# Fitting a Nanobody to an S9 Peptidase Surface

A site that mixes aromatic rings, charged side chains and exposed loop backbone poses a chemical problem: a binder has to cover nonpolar surface without leaving buried polar groups short of partners. Here such a site belonged to a peptidase S9 prolyl oligopeptidase catalytic domain-containing protein, and the binder was a 117-residue nanobody. All structures and binding changes described here were computational predictions, not experimental observations.

Target sequence: MELQIVRRLMPLSQDQWSTTYGPAGDGPFPAVMVLHGSEGPWSGWSHRNAVILAAHGFLAFPFSYSEGGNAWNAGHIRDCPLDRGVEALAALRAFNFSQSRVGVYGVSRGAEYALLMATLMAREGMSGLPDALAAHSPPDSICAAFDSRMYRDVGEADWRAWDAAERAWTWRGTHEGLLPTTPIEIEQYAGPLMLSHGTADTVWTVDMTRRLEQRLVDHGRNPSVHYYQGEDHIPRSVAENDHHQHLLAFFSEHLTDSALV

Starting nanobody: DVQLVESGGGVVQPGGSLRLSCVASGYDIDDMEMGWYRQAPGKEREKVAHIGFLDLTHYADSAKGRFTISRDESKNTVYLQMNSLRPEDTAAYYCRAFVMGIARAYWGQGTLVTVSS

This is the structural model for those sequences.
């Protein structure tokens, strides 16, 4: 049996297409939208994550929520509409190669995006919520805009990746309710939720995920939570394998119509 | 810690070619995004080329069609092949790495490229 991962162009809007990765064949496949962090859509990190999911039977869609990339060119996280994620998720659900149940996986600022989008959709009673949501290294509150031009040399430079005067997100054309330090009320989302975090994360402390977990438990939710002892922002080597096993098991459990052994 | 060492700069006539190298140590280049930047005297540092995960590449408009970024994992090295060089390509060229796992950027020392007749 030959294993192949193929790219498929998915219509996202009129005159706009987006790349997906998936198994060869007609499907349909369980599907996951993948959200990048501050590294931006041109980094290839979300595409790498999408290929990993595709190698395990998922249709994976690395959605670019920031215009023009982040770490490379003009790729700020500033005024990024969370509405576009709702539209992109709906496009994935309607794609011929996708089963009707779709998940979302976000890392870092993409985890923030995923949690906020699901929270806002749930708060407004919208249909089409993620059928399962996984967030790695999320913050527990809304963060300020990210300006990639503010990166400086490590060690000697006074640097800030975040611009407190600017807003990262919009919803329905406004920043209302999306100010930095506002708690992310993820308990509004009642679907399956996985959280994960490295205990030695130097970018966003593990306490952010611990507070999210506590918030969820306090509101009667039962998230699947994984802490990677000694890992930084992104798990490496053995811990990365553990993370992928948790992620794949989570999506297999919640996105497929039957759990086959 | 990550260290980047560039080499391959020099003096070349218009229309000539150079290949810049950036050797990384302290981290595997398969776990980095790598890029080339340049700075001409009196100008701001500008992006030239970028290679990310899955070898996804992006080029500044001024470099498209003339420059090629690539990497060799066995040597932990990123290259910039510069063809059809022009006087306006004269600059100090810097290698940059972004280490995803810790969200940090590192720079090399730079290598000088001079294009003149």

Residues are numbered sequentially along each chain, not by an antibody scheme, and CDR1 to CDR3 are the nanobody's binding loops. Each variant was made from, and compared with, the best design so far, called the current lead.

## 1. Leu56→Arg, Arg96→Asn and Phe98→Gln

In the starting binder, Leu56 of CDR2 rested against target His47. In CDR3, Arg96 grazed target Ala71 and Tyr151, while Phe98 lay against that tyrosine. In the presence of these edits, predicted binding appeared greatly diminished. The variant could not be placed reliably on the target. Trading nonpolar contacts for polar groups may have hurt, but no single edit could be blamed.

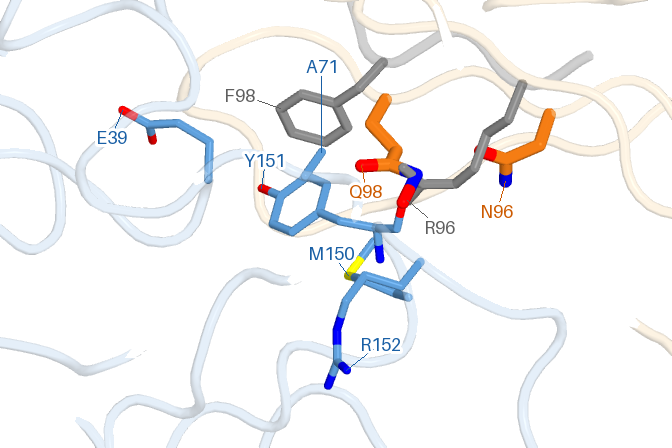
Phe98→Gln and Arg96→Asn near target Ala71 and Tyr151, with old side chains gray, new ones orange and target residues blue. In every panel, a dashed line is a polar contact in that particular model; only those that persist from model to model count as bonds in the text.

## 2. Phe53→Ile and Leu54→Arg

Binder Phe53, in CDR2, shared a backbone hydrogen bond with target Ser43 and contacted Gly44, Trp45 and Arg48. Its neighbor Leu54 met target His47 and Arg48. Once these edits were made, the binder was expected to grip far more loosely than the current lead. No dependable complex emerged. Losing the ring and placing a positive charge near target Arg48 were both plausible causes.

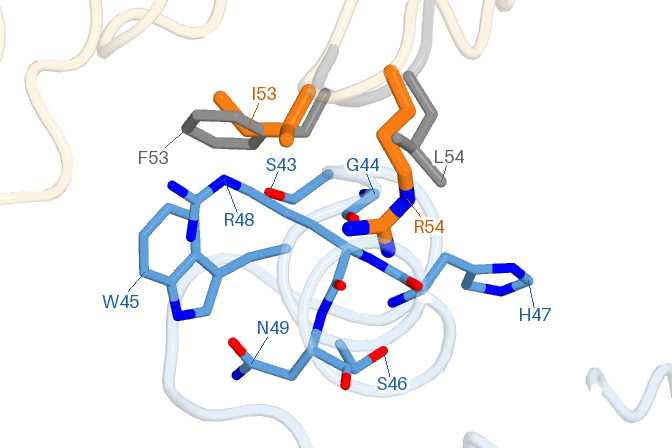
Leu54→Arg and Phe53→Ile, overlaid on the earlier design's pose, near target Trp45, His47 and Arg48.

## 3. Phe98→Trp

This edit enlarged the binder ring that lay against target Tyr151. Predicted binding afterward was, tentatively, unchanged, and the edit was not kept. Trp98 touched target Glu39 instead, which suggested an exchange of similarly useful contacts.

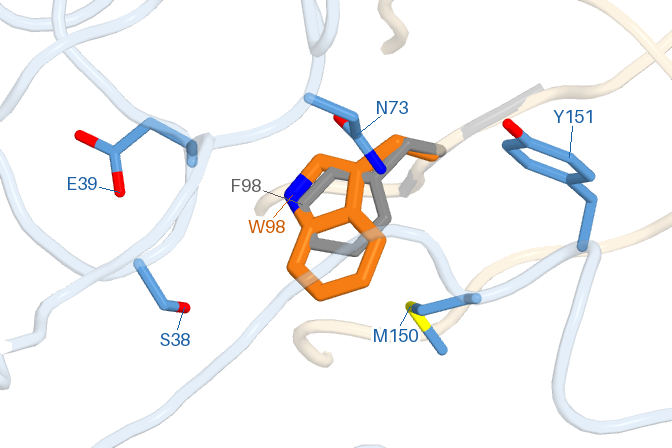
Phe98→Trp near target Glu39 and Tyr151.

## 4. Gly52→Arg, Phe53→Gly and Arg104→His

Binder Gly52 only brushed target Ser43, Phe53 covered the patch around target Trp45, and binder Arg104 had no lasting partner. The modelled affinity conferred by these edits trailed that of the current lead by a wide margin. The variant's position was uncertain, but arginine may have crowded a tight space while glycine removed the neighboring ring.

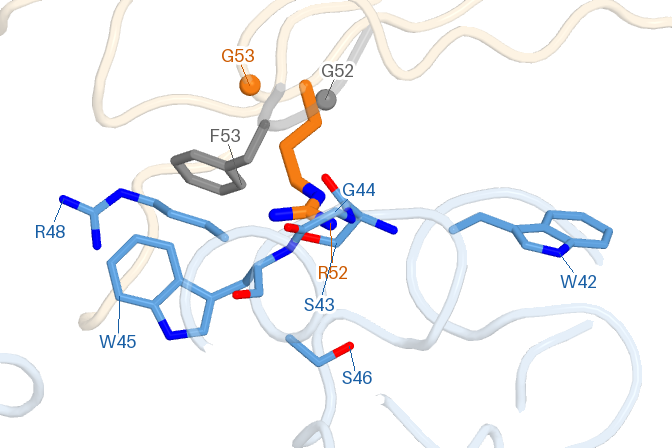
Phe53→Gly and Gly52→Arg, overlaid on the earlier design's pose, near target Ser43, Gly44 and Trp45.

## 5. Gly52→Ser

Here the binder glycine beside target Ser43 was changed alone. With the current lead as reference, predicted affinity decreased. Ser52 hydrogen-bonded to the backbone of target Ser43, and binder Phe53 also pressed against that serine. However, binder Phe53 and Leu54 lost target Arg48, and binder Leu56 lost target His47. Even a small side chain apparently shifted CDR2, costing more than the new bond returned.

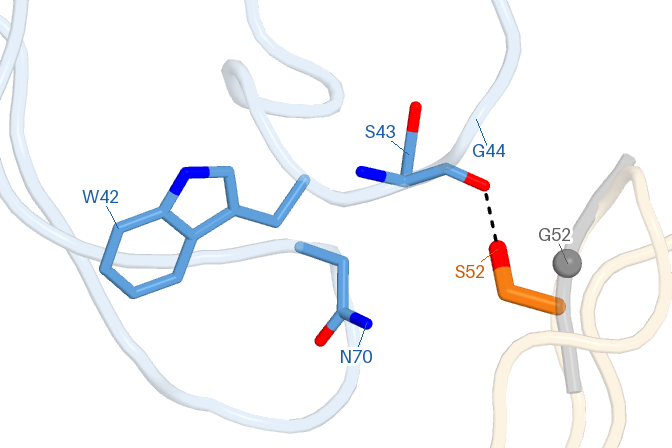
Gly52→Ser near target Trp42, Ser43 and Gly44.

## 6. Glu33→Leu and Leu56→Phe

Binder Glu33, in CDR1, touched and hydrogen-bonded to target Ser43, and binder Leu56 met target His47. With these edits present, computed binding appeared enhanced, and the variant replaced the starting design as the current lead. Leu33 still touched target Ser43, without the hydrogen bond, while Phe56 reached target Gly44 as well as His47. A flat ring can cover the backbone that glycine leaves exposed, which may have helped, although neither edit was tested alone.

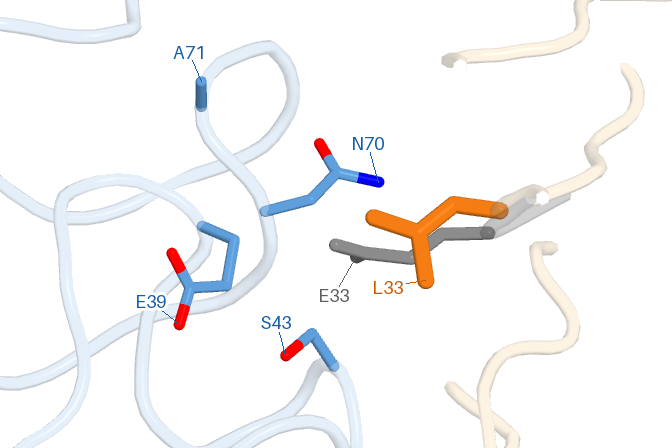
Glu33→Leu near target Ser43, Asn70 and Ala71.

## 7. Tyr27→His, Arg96→Tyr and Arg104→Gln

In the new lead, Tyr27 of CDR1 contacted and hydrogen-bonded to target Arg236. Binder Arg96 now lay against target Trp72 and formed a salt bridge with target Asp153, while binder Arg104 remained unengaged. After these edits, the binder was predicted to hold the target much more loosely. No trustworthy arrangement was found, so contacts could not explain the loss.

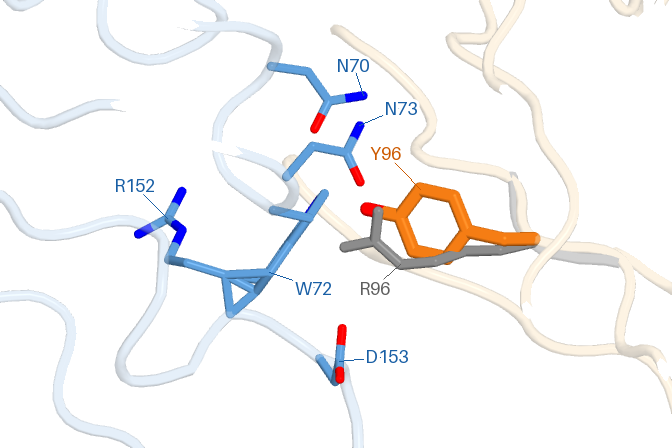
Arg96→Tyr, overlaid on the earlier design's pose, near target Trp72 and Asp153.

## 8. Arg96→Lys and Phe98→His

Both binder residues touched target Trp72 in the current lead, and Arg96 also paired with target Asp153. Predicted binding after the edits was, tentatively, reduced. Lys96 and His98 stayed against the tryptophan, but the salt bridge disappeared. So did binder Tyr27's hydrogen bond to target Arg236, binder Gly101's backbone bond to target Ile234 and binder Ile102's contact with target Asp232. The disturbance seemed to spread beyond the edited positions.

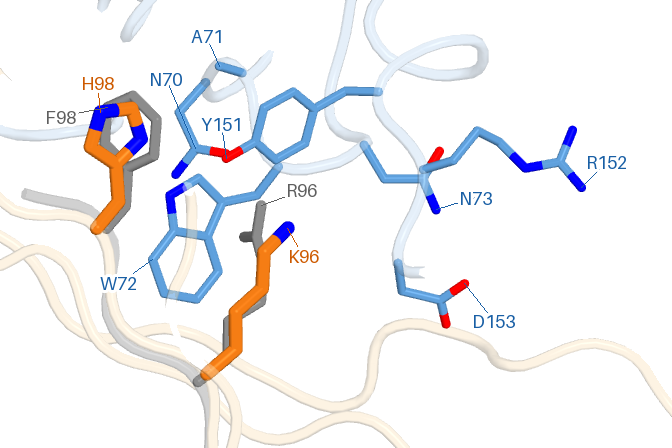
Arg96→Lys and Phe98→His near target Trp72, Tyr151 and Asp153.

## 9. Arg96→His

This edit replaced only the binder arginine that engaged target Trp72 and Asp153. The resulting computed affinity roughly equaled that of the current lead, which stayed in place. His96 kept the tryptophan contact without the salt bridge, and binder Phe56 took over from binder His58 against target Trp42. The salt bridge therefore looked dispensable, and its loss alone probably did not explain variant 8.

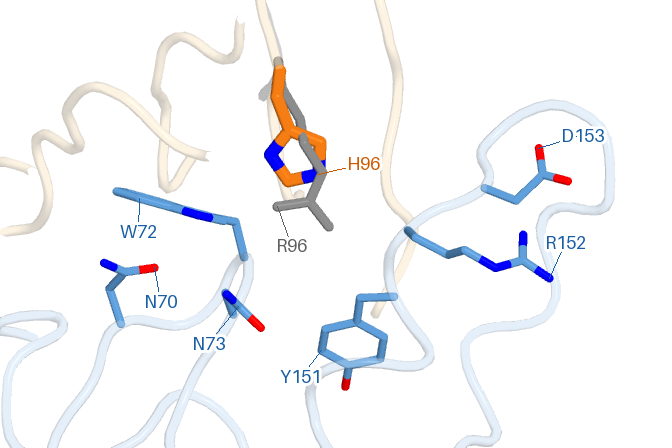
Arg96→His near target Trp72 and Asp153.

## 10. Tyr27→Trp, Leu33→Glu and Met100→Ile

Binder Tyr27 engaged target Arg236, binder Leu33 touched target Ser43, and Met100 of CDR3 lay against target Glu39 and Trp45. Relative to the current lead, modelled affinity increased, and all three edits were carried forward.

Trp27 met target Arg236 without a hydrogen bond, and Ile100 kept methionine's partners. The restored Glu33 touched target Ser43 and hydrogen-bonded to the backbone of target Ala71. Binder Lys47 gained a hydrogen bond to the backbone of target Trp72, and binder Phe56 reached target Trp42. A broad indole suits arginine's flat cation, and isoleucine has less flexibility to lose than methionine. Either could have helped, as could the new bonds, but their shares were not separable.

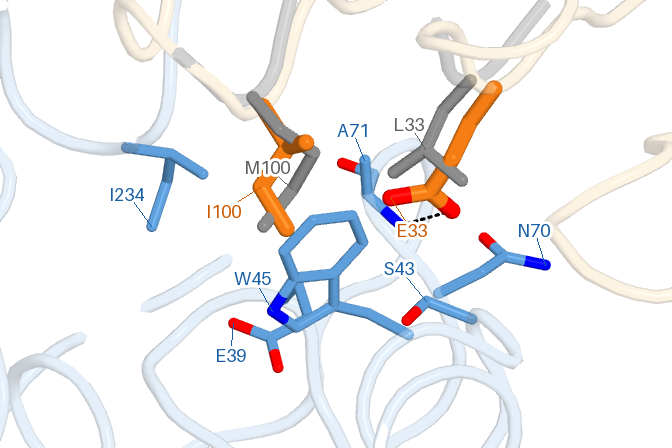
Met100→Ile and Leu33→Glu near target Glu39, Ser43, Trp45 and Ala71.

## 11. Trp27→Tyr, Phe53→Asn and Ile100→Thr

Binder Trp27 rested on target Arg236, while binder Phe53 and Ile100 both contacted target Trp45 and nearby residues. In the presence of these edits, predicted binding appeared sharply diminished. Tyr27 still met the arginine, and Asn53 kept its backbone bond but lost target Arg48. Thr100 lost target Trp45, and binder Gly101 lost its backbone bond to target His233. Smaller, polar groups probably covered this aromatic patch poorly, though the edits were not separated.

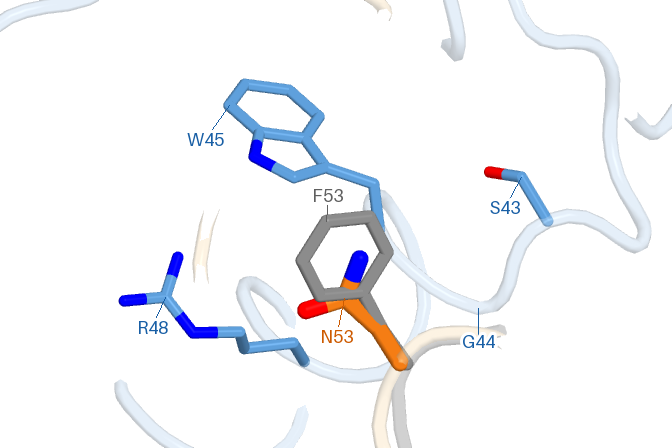
Phe53→Asn near target Ser43, Gly44, Trp45 and Arg48.

## 12. Ala103→Tyr

Binder Ala103, in CDR3, only skimmed target Val203. Once it became tyrosine, the binder was expected to grip about as tightly as the current lead, and alanine was retained. Tyr103 contacted target Ser38, Val203 and His233 and hydrogen-bonded to target Glu39. Binder Lys47 gained target Asn73 but lost its bond to target Trp72, and binder Phe53 lost target Arg48. Those losses, or the cost of stripping water from polar groups, may have canceled the gains.

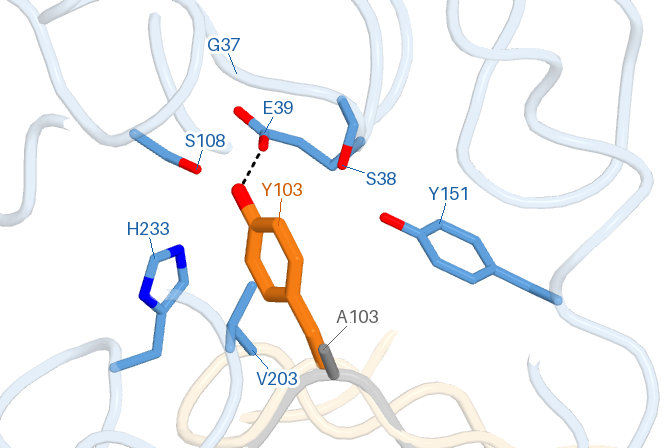
Ala103→Tyr near target Ser38, Glu39, Val203 and His233.

## 13. Phe53→Ile

This edit, made alone, replaced the binder ring lying against target Gly44, Trp45 and Arg48. Computed binding afterward was, tentatively, reduced. Ile53 kept those partners and the backbone bond, and also pressed on target Ser43. Binder Asp31 gained contact with target Trp45 and a salt bridge to target Arg48, and binder Glu33 reached target Asn70. These contacts did not explain the decline; perhaps a branched side chain fitted less closely than a flat ring.

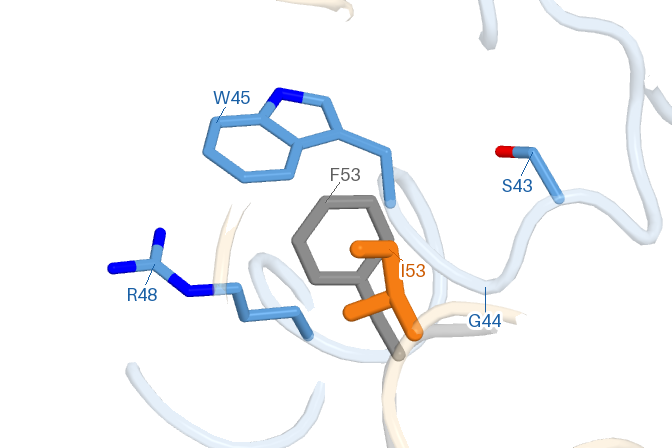
Phe53→Ile near target Ser43, Gly44, Trp45 and Arg48.

## 14. Ile100→Tyr, Arg104→Ile and Ala105→Tyr

Binder Ile100 sat against target Glu39 and Trp45, binder Arg104 grazed target Thr202, and binder Ala105 made no persistent contact. The predicted affinity conferred by these edits fell far short of the current lead's. The complex could not be modelled with confidence. Tyrosine may have been too bulky at position 100, but the other edits could equally have been responsible.

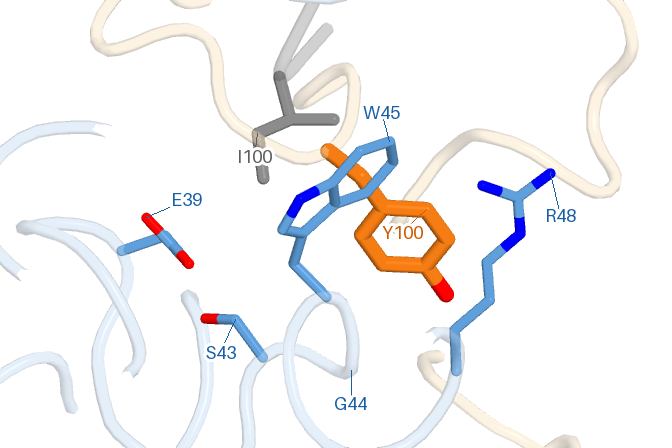
Ile100→Tyr near target Glu39 and Trp45.

## 15. Gly101→Ser

Binder Gly101 formed backbone-to-backbone hydrogen bonds with target His233 and Ile234. Following the edit, predicted affinity increased over that of the current lead, and this variant took its place. Ser101 preserved those bonds and added close contact with target Ile234 and Arg236, although binder Lys47 lost its hydrogen bond to target Trp72. The small side chain probably filled spare room without disturbing the backbone pairing.

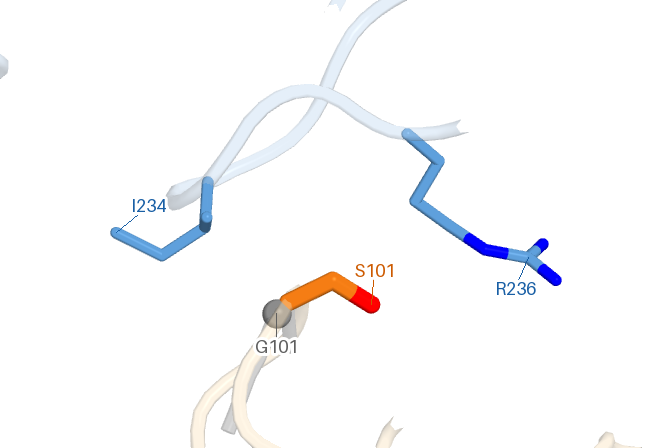
Gly101→Ser near target Ile234 and Arg236.

## 16. Phe53→Ile alongside Ser101

In this lead, binder Phe53 bonded to the backbone of target Ser43 and covered target Gly44 and Trp45. With isoleucine present instead, modelled binding appeared greatly diminished, and the edit was dropped. Ile53 retained those interactions and added contact with target Ser43 and Arg48, while binder Ile100 lost target Glu39. That loss may have contributed, but together with variant 13, the result suggested that the ring itself mattered.

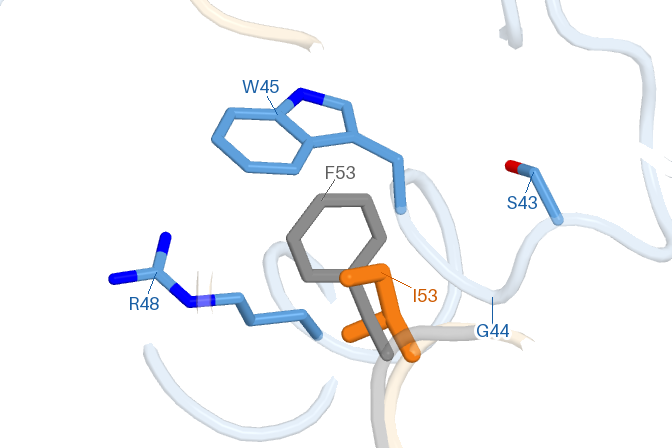
Phe53→Ile beside target Ser43, Gly44, Trp45 and Arg48.

## The resulting design

Variant 15 was the best overall, with far better predicted binding than the starting nanobody. It carried Tyr27→Trp, Leu56→Phe, Met100→Ile and Gly101→Ser, position 33 having returned to glutamate. Its interface was modelled with confidence.

Final sequence: DVQLVESGGGVVQPGGSLRLSCVASGWDIDDMEMGWYRQAPGKEREKVAHIGFLDFTHYADSAKGRFTISRDESKNTVYLQMNSLRPEDTAAYYCRAFVISIARAYWGQGTLVTVSS

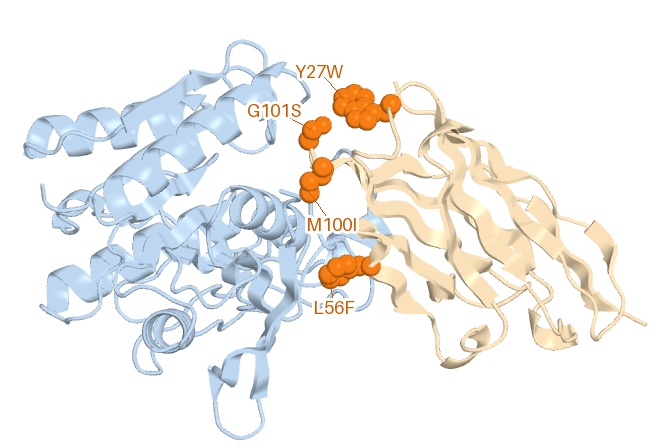
The whole final complex, with the target pale blue, the binder pale orange and side chains that differ from the start as orange spheres.

## What this target wants from a binder

The predictions favored a nonpolar, aromatic CDR2 spread over the target from Trp42 to Arg48. Binder Phe53 had the clearest support, since isoleucine fared worse in two backgrounds. Beside it, glycine was preferred to serine at 52, while Leu54 and Phe56 covered target His47.

In CDR3, they favored a small serine at 101, backbone-paired with target His233 and Ile234, and a medium-sized nonpolar residue at 100 against target Glu39 and Trp45. In CDR1, a large aromatic ring at 27 met target Arg236, which also formed a salt bridge with binder Asp31. Binder Trp27, Phe56 and Ile100 each arrived with other edits, so their individual value remained an inference. Binder Lys47, His50 and His58 surrounded target Trp72, and binder Phe98 met target Tyr151. Histidine at 96, tryptophan at 98 and tyrosine at 103 were tolerated without predicted gain.

The predictions argued against crowding position 52 or removing the ring at 53 and, less certainly, against arginine at 54 or 56 and polar or bulky residues at 100. They favored close fit at these positions over simply accumulating contacts.